The target was a PepSY domain-containing protein from Pseudomonadota.

Target sequence: MKPYQPVASHVRERLEIAALVAERLDLQWADEVSDQAYMARVEPREVVEQDGRVYLLARDAQGAELRIRLDLIRNLPMPVK

Starting antibody Fv: VH: QVQLQESGPGLVKPSETLSLTCTVSGFSVSSYPLHWVRQAPGKGLEWLGVILPSGGTHYNTPFTSRLTISVDTSKNQFSLKLSSVTAADTAVYYCARSGSGVIDHWGQGTLVTVSS VL: EIVLTQSPDFQSVTPKEKVTITCRASQSVEERLHWYQQKPDQSPKLLIKHASTLNSGIPSRFSGSGSGTDFTLTINSLEAEDAATYYCQQIYELPFTFGQGTKLEIK

Structure prediction before any mutation:
């Protein structure tokens, strides 16, 4: 499992709002364990904390369920940086 | 088993602050978006606002200056404060939880009457 | 703000008949439209989520259809226990809104 680094609270809230209002996102992220990376348009469902790590639960265009660790998202849509 | 339960005073005087607490069980208040919804007697449902797991709040437009939603994680509770109340704020108040893009669990509701 | 307009406001219906309730949104909400049932002195109960998905434990006589701006809740073969007020709701964009409600009574 890759080392966990918490994201800033405004980053988490951005994804929480996306899940709350059903905003589709084009995300790129790394696998939690392997050296694989993924890219998909996803529909966020919720942001959850599991075992001290924060995940985005989402679905892809085929309806497959995804569990994405927030700190492994490579292109997080930010309001301002 | 997911449960939400509202509590607080049933009578509030005009110009004072309406204060309610929602006690939850079967989940943590820090894990789901939490909502307040009200219903005036004989009227429809009105969404008041939400607090997100991150602590961010969003309020319905008429309430932005009067409404505060907050969480107490140590008690597994979240609360509503509505300041400067009038008779128009008389309603049944519901706390609720959303998940997977929908409000799926509701408290039983508590009637609050604003009267002199 | 998205306004949801339900029709009819009130309907008196006979058991075993088919009932149709409509909800029209002032702008597209895609499929993010949900239906609730509320019986007197009770909290709302989720019936249909995402326009057409029946919530767990809800009888199959309930169904939902539509997308965009026009949505329908259907009760096939109405039961006496279905006497209630029905609300549509959107959680497509803030602030979230409900329709004004449709009250069904049983003759």
């Amino acid at each position: 499992m890759k080392p966990y680094q918490p994201v800033a609270s405004h980053v988490r809230e951005r994804l929480e709002i996306a899940a709350l209002v059903a905003e589709r996102l084009d995300l790129q992220w790394a696998d939690e364990v392997s050296d694989q990376a993924y890219m998909a348009r996803v529909e966020p469902r919720e942001v959850v904390e599991q075992d001290g790590r924060v995940y985005l639960l989402a679905r892809d265009a085929q309806g497959a369920e995804l569990r994405i660790r927030l700190d492994l998202i490579r292109n997080l849509p930010m309001p301002v940086k | 088993q997911v449960q939400l339960q509202e509590s607080g005073p049933g009578l509030v005087k005009p110009s004072e602050t309406l204060s309610l607490t929602c006690t939850v069980s079967g989940f943590s208040v820090s894990s789901y978006p939490l909502h307040w919804v009200r219903q005036a007697p004989g009227k429809g449902l009105e969404w008041l606002g939400v607090i997100l797991p991150s602590g961010g709040t969003h309020y319905n437009t008429p309430f932005t200056s009067r409404l505060t939603i907050s969480v107490d994680t140590s008690k597994n509770q979240f609360s509503l404060k509505l300041s400067s109340v009038t008779a128009a704020d008389t309603a049944v108040y519901y706390c609720a939880r959303s998940g997977s893009g929908v409000i799926d669990h509701w408290g039983q509701g508590t009637l609050v009457t604003v009267s002199s | 703000e998205i306004v949801l307009t339900q029709s009819p406001d009130f309907q008196s219906v006979t058991p075993k008949e088919k009932v149709t309730i409509t909800c029209r949104a002032s702008q597209s909400v895609e499929e993010r439209l949900h239906w609730y049932q509320q019986k007197p002195d009770q909290s709302p109960k989720l019936l249909i989520k995402h326009a057409s998905t029946l919530n767990s434990g809800i009888p199959s006589r309930f169904s939902g259809s539509g997308s965009g701006t026009d949505f329908t809740l259907t009760i096939n073969s109405l039961e006496a226990e279905d006497a209630a007020t029905y609300y549509c709701q959107q959680i497509y964009e803030l602030p979230f809104t409900f329709g004004q409600g449709t009250k069904l009574e049983i003759k």

All structures and outcomes here were model predictions, and experiments might show otherwise.

Step 1 made the edit H:p.Ser100Gly in CDR-H3, where the serine hydrogen-bonded to the target's Glu46 (H: and L: mark the antibody's heavy and light chains, each numbered sequentially; target residues have no prefix). The variant ranked better and became the working design. Glycine only grazed Arg45, but L:Leu94 now packed against Leu20. A smaller, more flexible residue may have let the antibody settle against the target's helix.

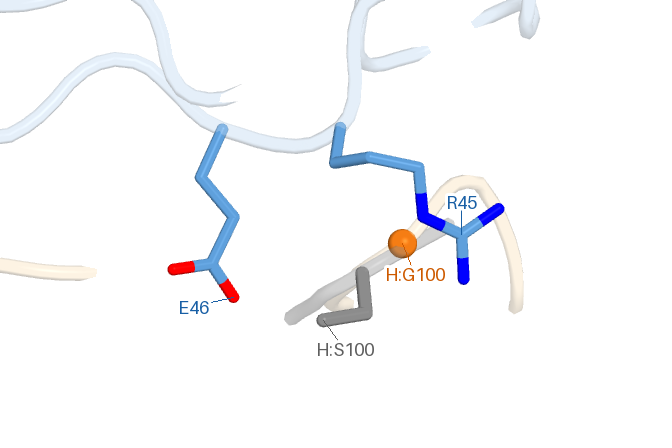
H:p.Ser100Gly near Arg45 and Glu46, with the old side chain in gray, the new in orange and target residues in blue. In every panel, a dashed line is a polar contact in that particular model; a bond that most other predictions lack is treated as absent in the text.

Step 2 tried H:p.His58Trp in CDR-H2, replacing a histidine hydrogen-bonded to Glu13. Predicted binding hardly changed, so histidine stayed. Tryptophan kept that bond and, along with H:Leu52, rested against Ile17. Both rings can donate a hydrogen bond, and the extra surface apparently added little.

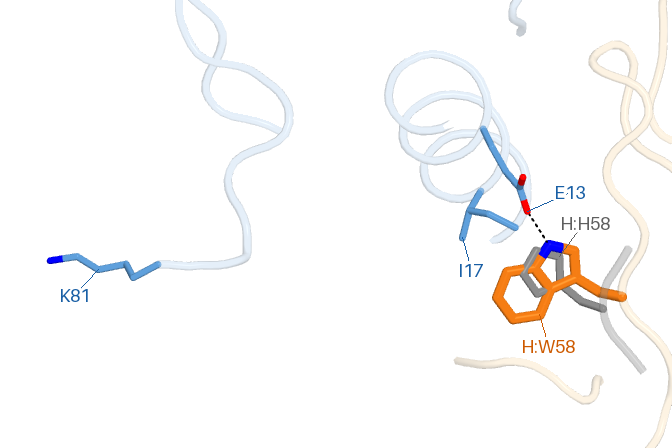
H:p.His58Trp with target residues Glu13, Ile17 and Lys81.

Step 3 combined H:p.Gly100Asp with L:p.Arg32Pro. The glycine had brushed Arg45, while the CDR-L1 arginine hydrogen-bonded to the Val21 backbone and lay against Ala22 and Glu23. The modelled interface deteriorated sharply, and both edits were dropped. Aspartate formed salt bridges with Arg45 and Arg59, but proline scarcely reached Val21 and Ala22, and H:Asp100's gains came alongside the loss of L:Leu94's packing on Leu20. Proline cannot donate a hydrogen bond, a plausible cost, though neither edit was tested alone.

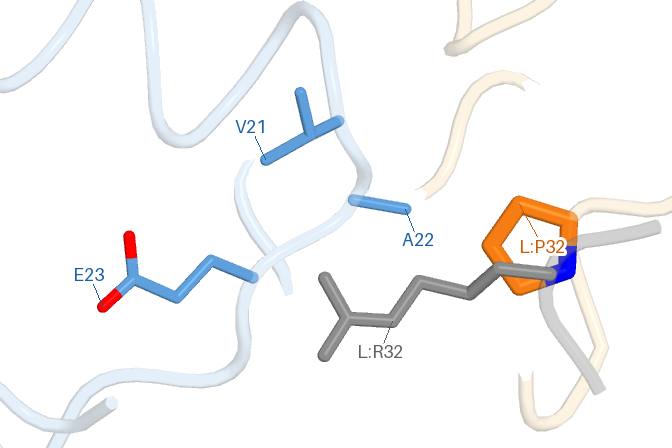
L:p.Arg32Pro beside the target's Val21, Ala22 and Glu23.

Step 4 paired H:p.Tyr32Arg, at a CDR-H1 tyrosine skimming Glu46, with L:p.Arg32Thr, at the arginine holding the Val21 backbone. The pair was predicted to diminish binding and was set aside. H:Arg32 gained a salt bridge to Glu46, whereas threonine hardly met Val21 and L:Leu94 left Leu20. Threonine was probably too short to take over the arginine's role.

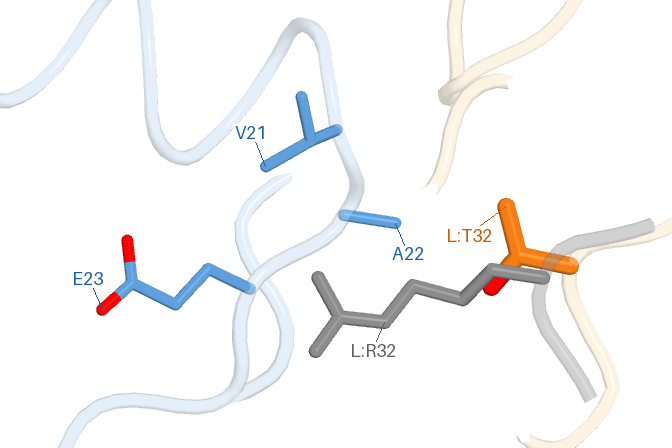
L:p.Arg32Thr beside the target's Val21, Ala22 and Glu23.

Step 5 introduced H:p.Pro33Val in CDR-H1, where proline packed against Leu20. The variant ranked far worse, and proline remained. Valine still met Leu20, but L:Ile91 lost its packing on Val21, as did L:Leu94 on Leu20. Proline's compact, rigid ring may have helped seat both chains on the helix.

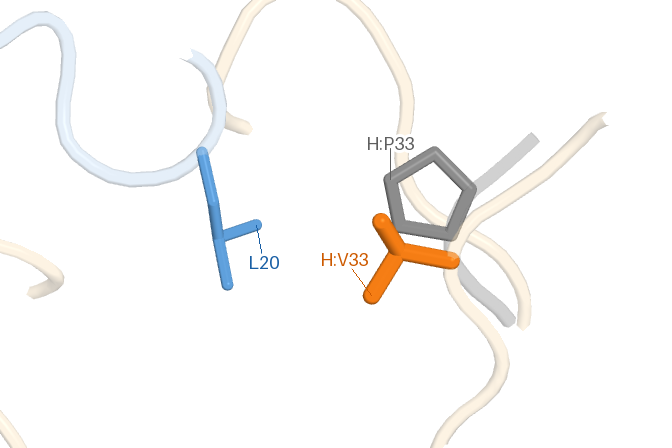
H:p.Pro33Val next to target residue Leu20.

Step 6 joined H:p.Gly99Arg, at a CDR-H3 glycine just touching Glu46, with L:p.Glu31Lys, at a CDR-L1 residue lacking any consistent target contact. Expected affinity stayed about level, and neither was kept. Arginine packed against Glu46 and formed a salt bridge, while lysine found no stable partner. The cost of pulling charged groups out of water may have offset their attraction.

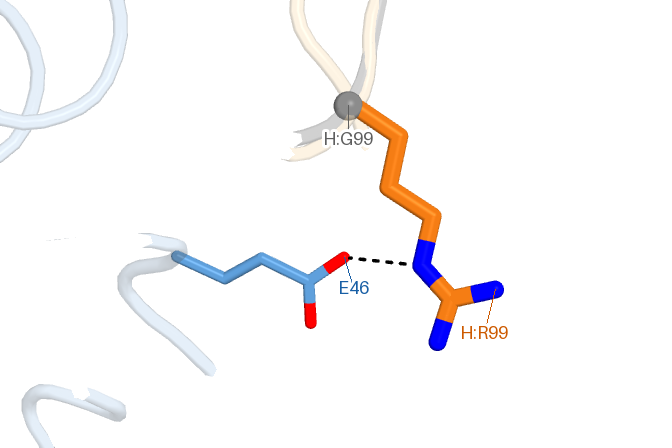
H:p.Gly99Arg next to target residue Glu46.

Step 7 made L:p.Phe96Tyr in CDR-L3, where phenylalanine lay against Leu20 and Val21. This edit was predicted to boost binding and entered the working design. Tyrosine hydrogen-bonded to the Leu20 backbone, H:Leu52 reached Leu20, and L:Arg32 bonded to the Ala22 backbone while nearing the like-charged Arg24. The added hydroxyl probably supplied an anchor that outweighed the packing lost by L:Ile91 and L:Leu94.

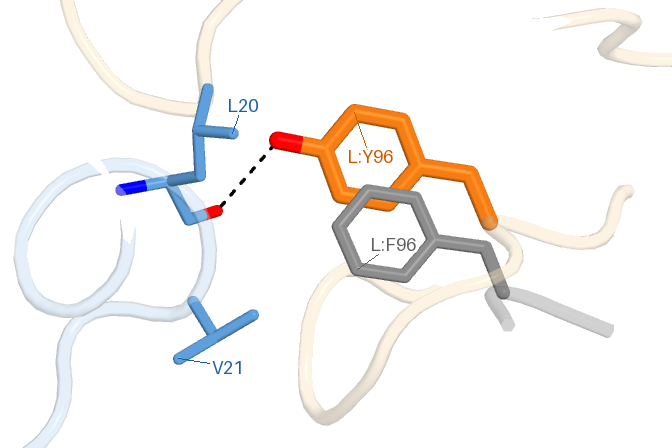
L:p.Phe96Tyr with the target's Leu20 and Val21.

Step 8 tested H:p.Ser54Arg in CDR-H2. Serine packed against Arg12 and Glu13 and hydrogen-bonded to Glu16 through both backbone and side chain. By the model, the variant was much less likely to bind, and it was discarded. The Glu16 bonds vanished and arginine sat against the positive Arg12. Lost bonding and repulsion likely outweighed gains elsewhere, including a salt bridge from L:Glu31 to Arg24.

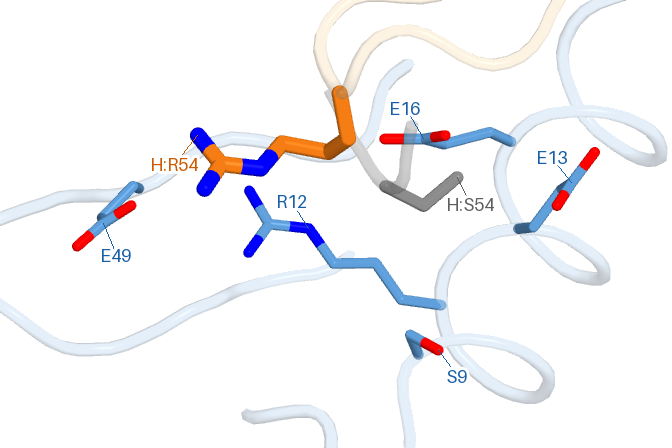
H:p.Ser54Arg among target residues including Arg12, Glu13 and Glu16.

Step 9 applied H:p.Pro33Ile to the proline resting on Leu20. The edit was expected to reduce affinity greatly and was not retained. Isoleucine kept the contact and some packing appeared elsewhere, but H:Leu52 left Leu20 and L:Arg32 lost its bond to Ala22. These mixed changes did not explain so large a drop. Together with valine, the result suggested that proline's shape mattered beyond its hydrophobicity.

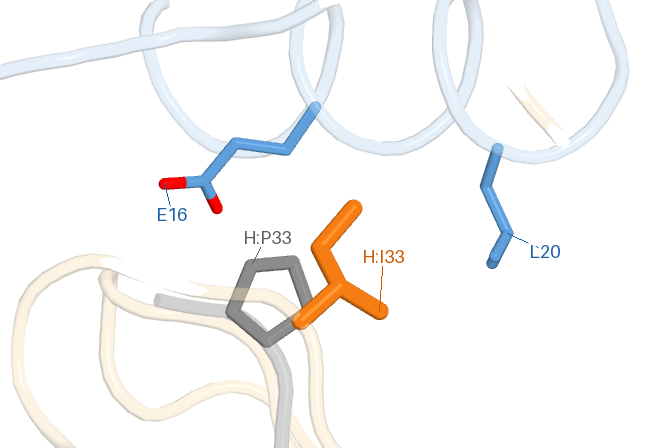
H:p.Pro33Ile near the target's Glu16 and Leu20.

Step 10 combined H:p.His35Ile in CDR-H1 with H:p.Ser98Trp in CDR-H3, both at residues lightly touching Leu20. The variant ranked far worse, leaving the working design unchanged. The model could not place it reliably on the target, so its contacts were unknown. Tryptophan's bulk or the loss of histidine might have disturbed the surface around Leu20.

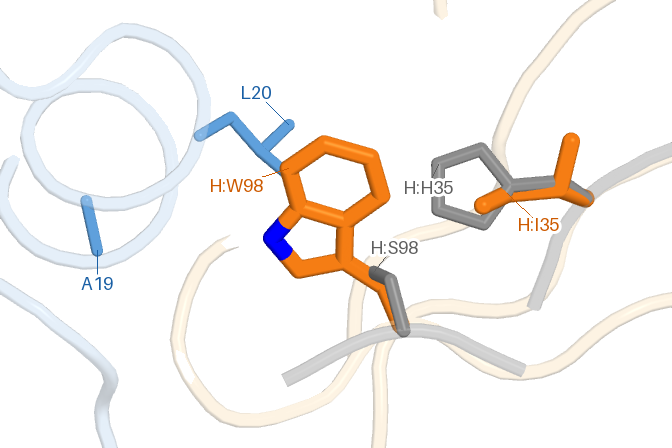
H:p.Ser98Trp and H:p.His35Ile, laid onto the earlier design's pose, with target residues Ala19 and Leu20.

Step 11 brought together H:p.Gly99Arg and H:p.Gly100Ser. Both glycines grazed Arg45 and Glu46, and H:Gly100 also brushed Ala19 and Leu20. The modelled interface neither improved nor deteriorated appreciably, so the glycines stayed. Arginine formed a salt bridge with Glu46, serine made a backbone-to-backbone bond with Arg45, and Arg24 switched partners from L:Glu30 to L:Glu31. Extra polar contacts along this target strand again seemed to offer little net benefit.

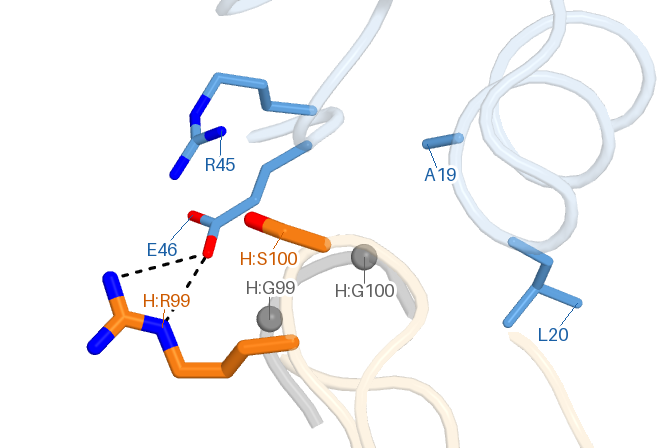
H:p.Gly100Ser and H:p.Gly99Arg with the target's Ala19, Leu20, Arg45 and Glu46.

Step 12 made L:p.Arg32Met alone. The arginine bonded to the backbones of Val21 and Ala22 and packed against Ala22, though close to Arg24. Predicted binding diminished, and arginine was retained. Methionine preserved the packing and removed the like-charge pairing, but made no hydrogen bonds. Those bonds, at the end of the target's helix, were probably worth more than the repulsion cost.

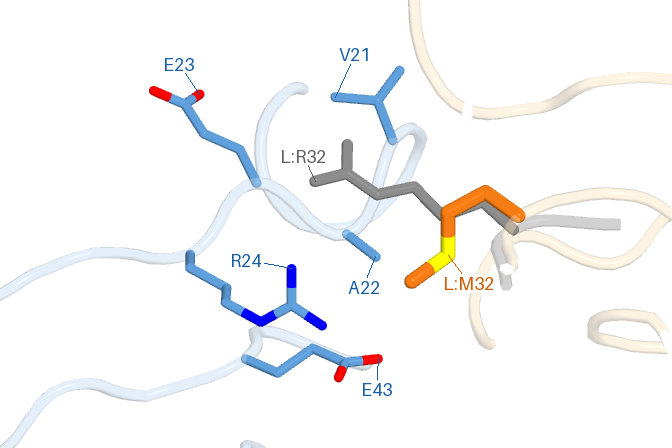
L:p.Arg32Met among target residues including Val21, Ala22 and Arg24.

Step 13 paired H:p.Leu52Lys, at a CDR-H2 leucine covering Glu16, Ile17 and Leu20, with H:p.Gly100Arg, at the glycine skimming both helix and strand. Expected affinity fell steeply, and the pair was rejected. Lysine formed a salt bridge with Glu13, but both it and H:His58 lost Ile17. Arginine lay against Arg45 and near the positive Arg59. Either lost hydrophobic packing or charge repulsion could have been responsible.

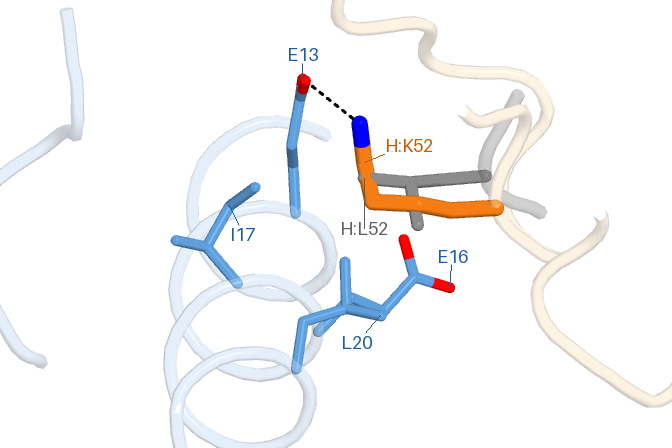
H:p.Leu52Lys with the target's Glu13, Glu16, Ile17 and Leu20.

Step 14 tried H:p.Ser54Pro at the serine bonded to Glu16. It ranked worse and was not carried forward. Proline packed against Ser9, Arg12 and Glu13, and L:His50 gained a bond to Arg45. Proline has neither a hydroxyl nor a backbone NH to offer Glu16, however, which likely explained the decline.

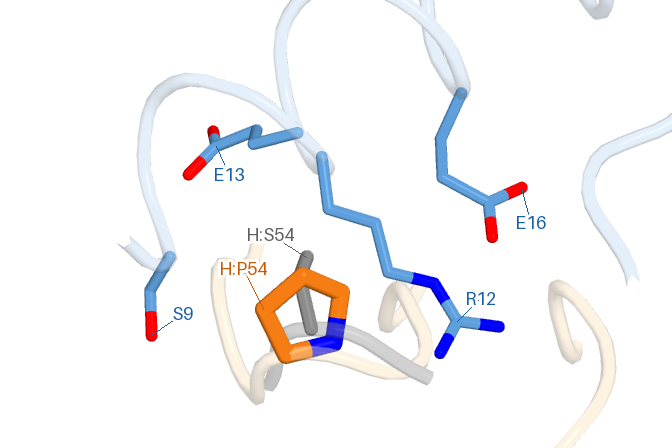
H:p.Ser54Pro with the target's Ser9, Arg12, Glu13 and Glu16.

Step 15 made H:p.Gly99Lys and H:p.Gly101Ser in CDR-H3. The first glycine brushed Arg45 and Glu46, and the second shared a backbone-to-backbone hydrogen bond with Ala19. The modelled interface improved, and both edits joined the working design. Lysine packed against Glu46, while serine kept the Ala19 bond and added contact with Leu20. L:His50 settled on Arg45 and L:Ile91 on Val21, although L:Arg32 lost its Ala22 bond. Closer packing was a plausible cause, but neither edit could be credited separately.

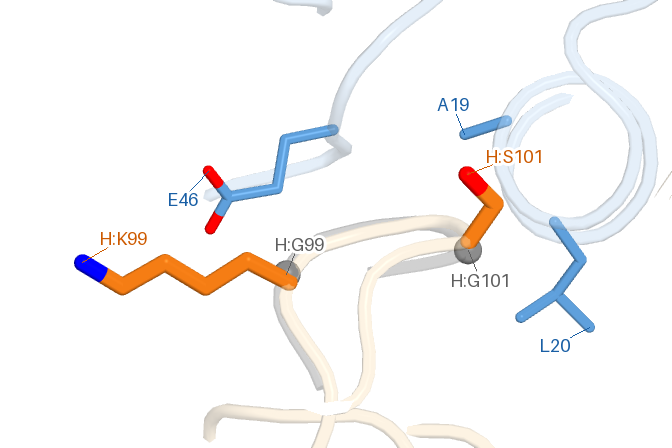
H:p.Gly101Ser and H:p.Gly99Lys near target residues Ala19, Leu20 and Glu46.

Step 16 combined H:p.Gly56Asn, at a CDR-H2 glycine grazing Glu13, with L:p.His50Gln, at the CDR-L2 histidine lying on Arg45. The model judged this variant less likely to bind, so it was dropped. Asparagine hydrogen-bonded to Glu13 and glutamine to Glu43, but the histidine's packing was gone and H:Ser54 no longer rested on Glu13. The new bonds may not have repaid those losses.

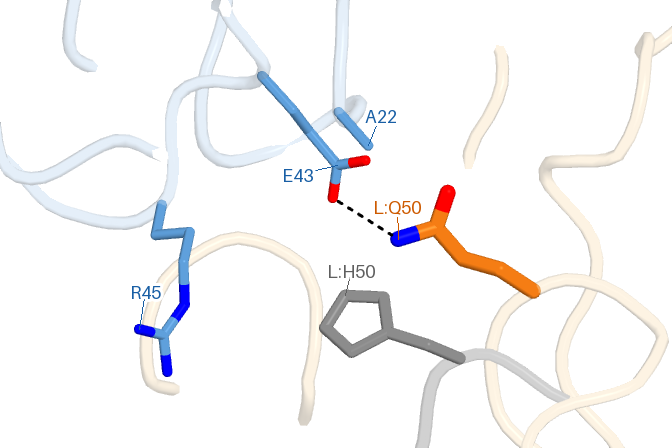
L:p.His50Gln with the target's Ala22, Glu43 and Arg45.

Step 17 introduced H:p.Leu52Val, shortening a side chain that touched Glu16 and Leu20. The variant ranked about the same, and leucine stayed. Valine retained only the Glu16 contact, suggesting that reaching Leu20 from this position was dispensable.

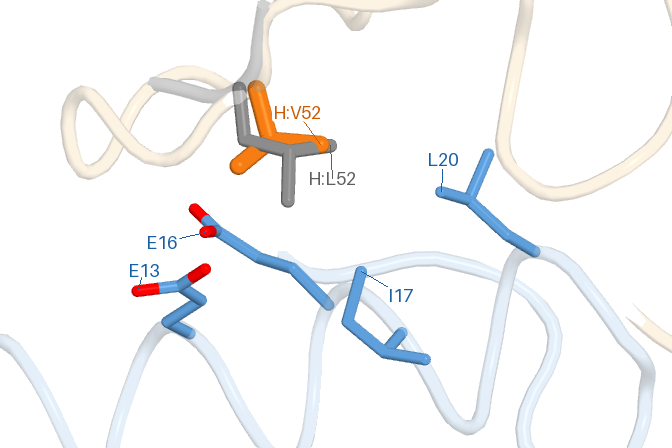
H:p.Leu52Val near target residues Glu13, Glu16, Ile17 and Leu20.

Step 18 paired H:p.Val50Ile, at a CDR-H2 valine just reaching Leu20, with H:p.Gly100Glu, at the glycine brushing Ala19, Leu20, Arg45 and Glu46. The pair was predicted to diminish binding severely and was discarded. Isoleucine packed against Leu20, and glutamate formed a salt bridge with Arg45 but sat beside the negative Glu46. H:Ser101 lost its Ala19 bond, and L:His50 and L:Leu94 lost packing. Repulsion, or crowding from either edit, may have displaced the loops.

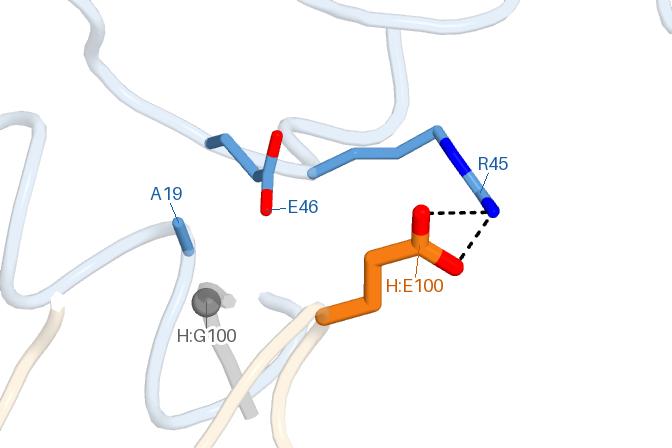
H:p.Gly100Glu with the target's Ala19, Arg45 and Glu46.

The best design overall came from step 15 and carried H:p.Gly99Lys, H:p.Ser100Gly, H:p.Gly101Ser and L:p.Phe96Tyr. It ranked far better than the start, and its interface was predicted with confidence.

Final sequence: VH: QVQLQESGPGLVKPSETLSLTCTVSGFSVSSYPLHWVRQAPGKGLEWLGVILPSGGTHYNTPFTSRLTISVDTSKNQFSLKLSSVTAADTAVYYCARSKGSVIDHWGQGTLVTVSS VL: EIVLTQSPDFQSVTPKEKVTITCRASQSVEERLHWYQQKPDQSPKLLIKHASTLNSGIPSRFSGSGSGTDFTLTINSLEAEDAATYYCQQIYELPYTFGQGTKLEIK

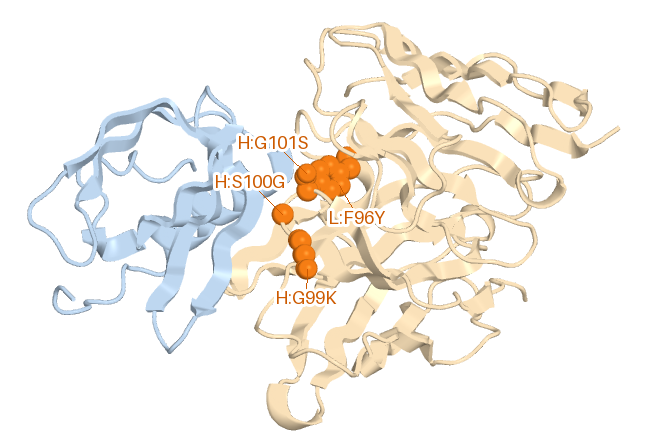
The whole final complex, with the target in pale blue, the antibody in pale orange and side chains that differ from the start as orange spheres.

Against this target, the predictions favored a binder that surrounded Leu20 and Val21 with close packing and hydrogen-bonded to the nearby backbone. H:Pro33, H:Leu52 (where valine was tolerated), L:Ile91 and L:Leu94 supplied the hydrophobic surface, while L:Tyr96, L:Arg32 and H:Ser101 supplied the bonds. The helix's acidic residues suited hydrogen-bond donors: a small serine at H:54 for Glu16, and histidine or tryptophan at H:58 for Glu13. In CDR-H3, the preferred arrangement was glycine at H:100 between H:Lys99 and H:Ser101.

The predictions argued against replacing H:Pro33 with branched side chains or giving up the bonds made by H:Ser54 and L:Arg32. They also disfavored every variant with a charged residue at H:100, though each carried a second edit. New salt bridges were a poor guide to improvement, and the favored designs instead added a hydroxyl or snug packing while keeping those anchoring residues in place.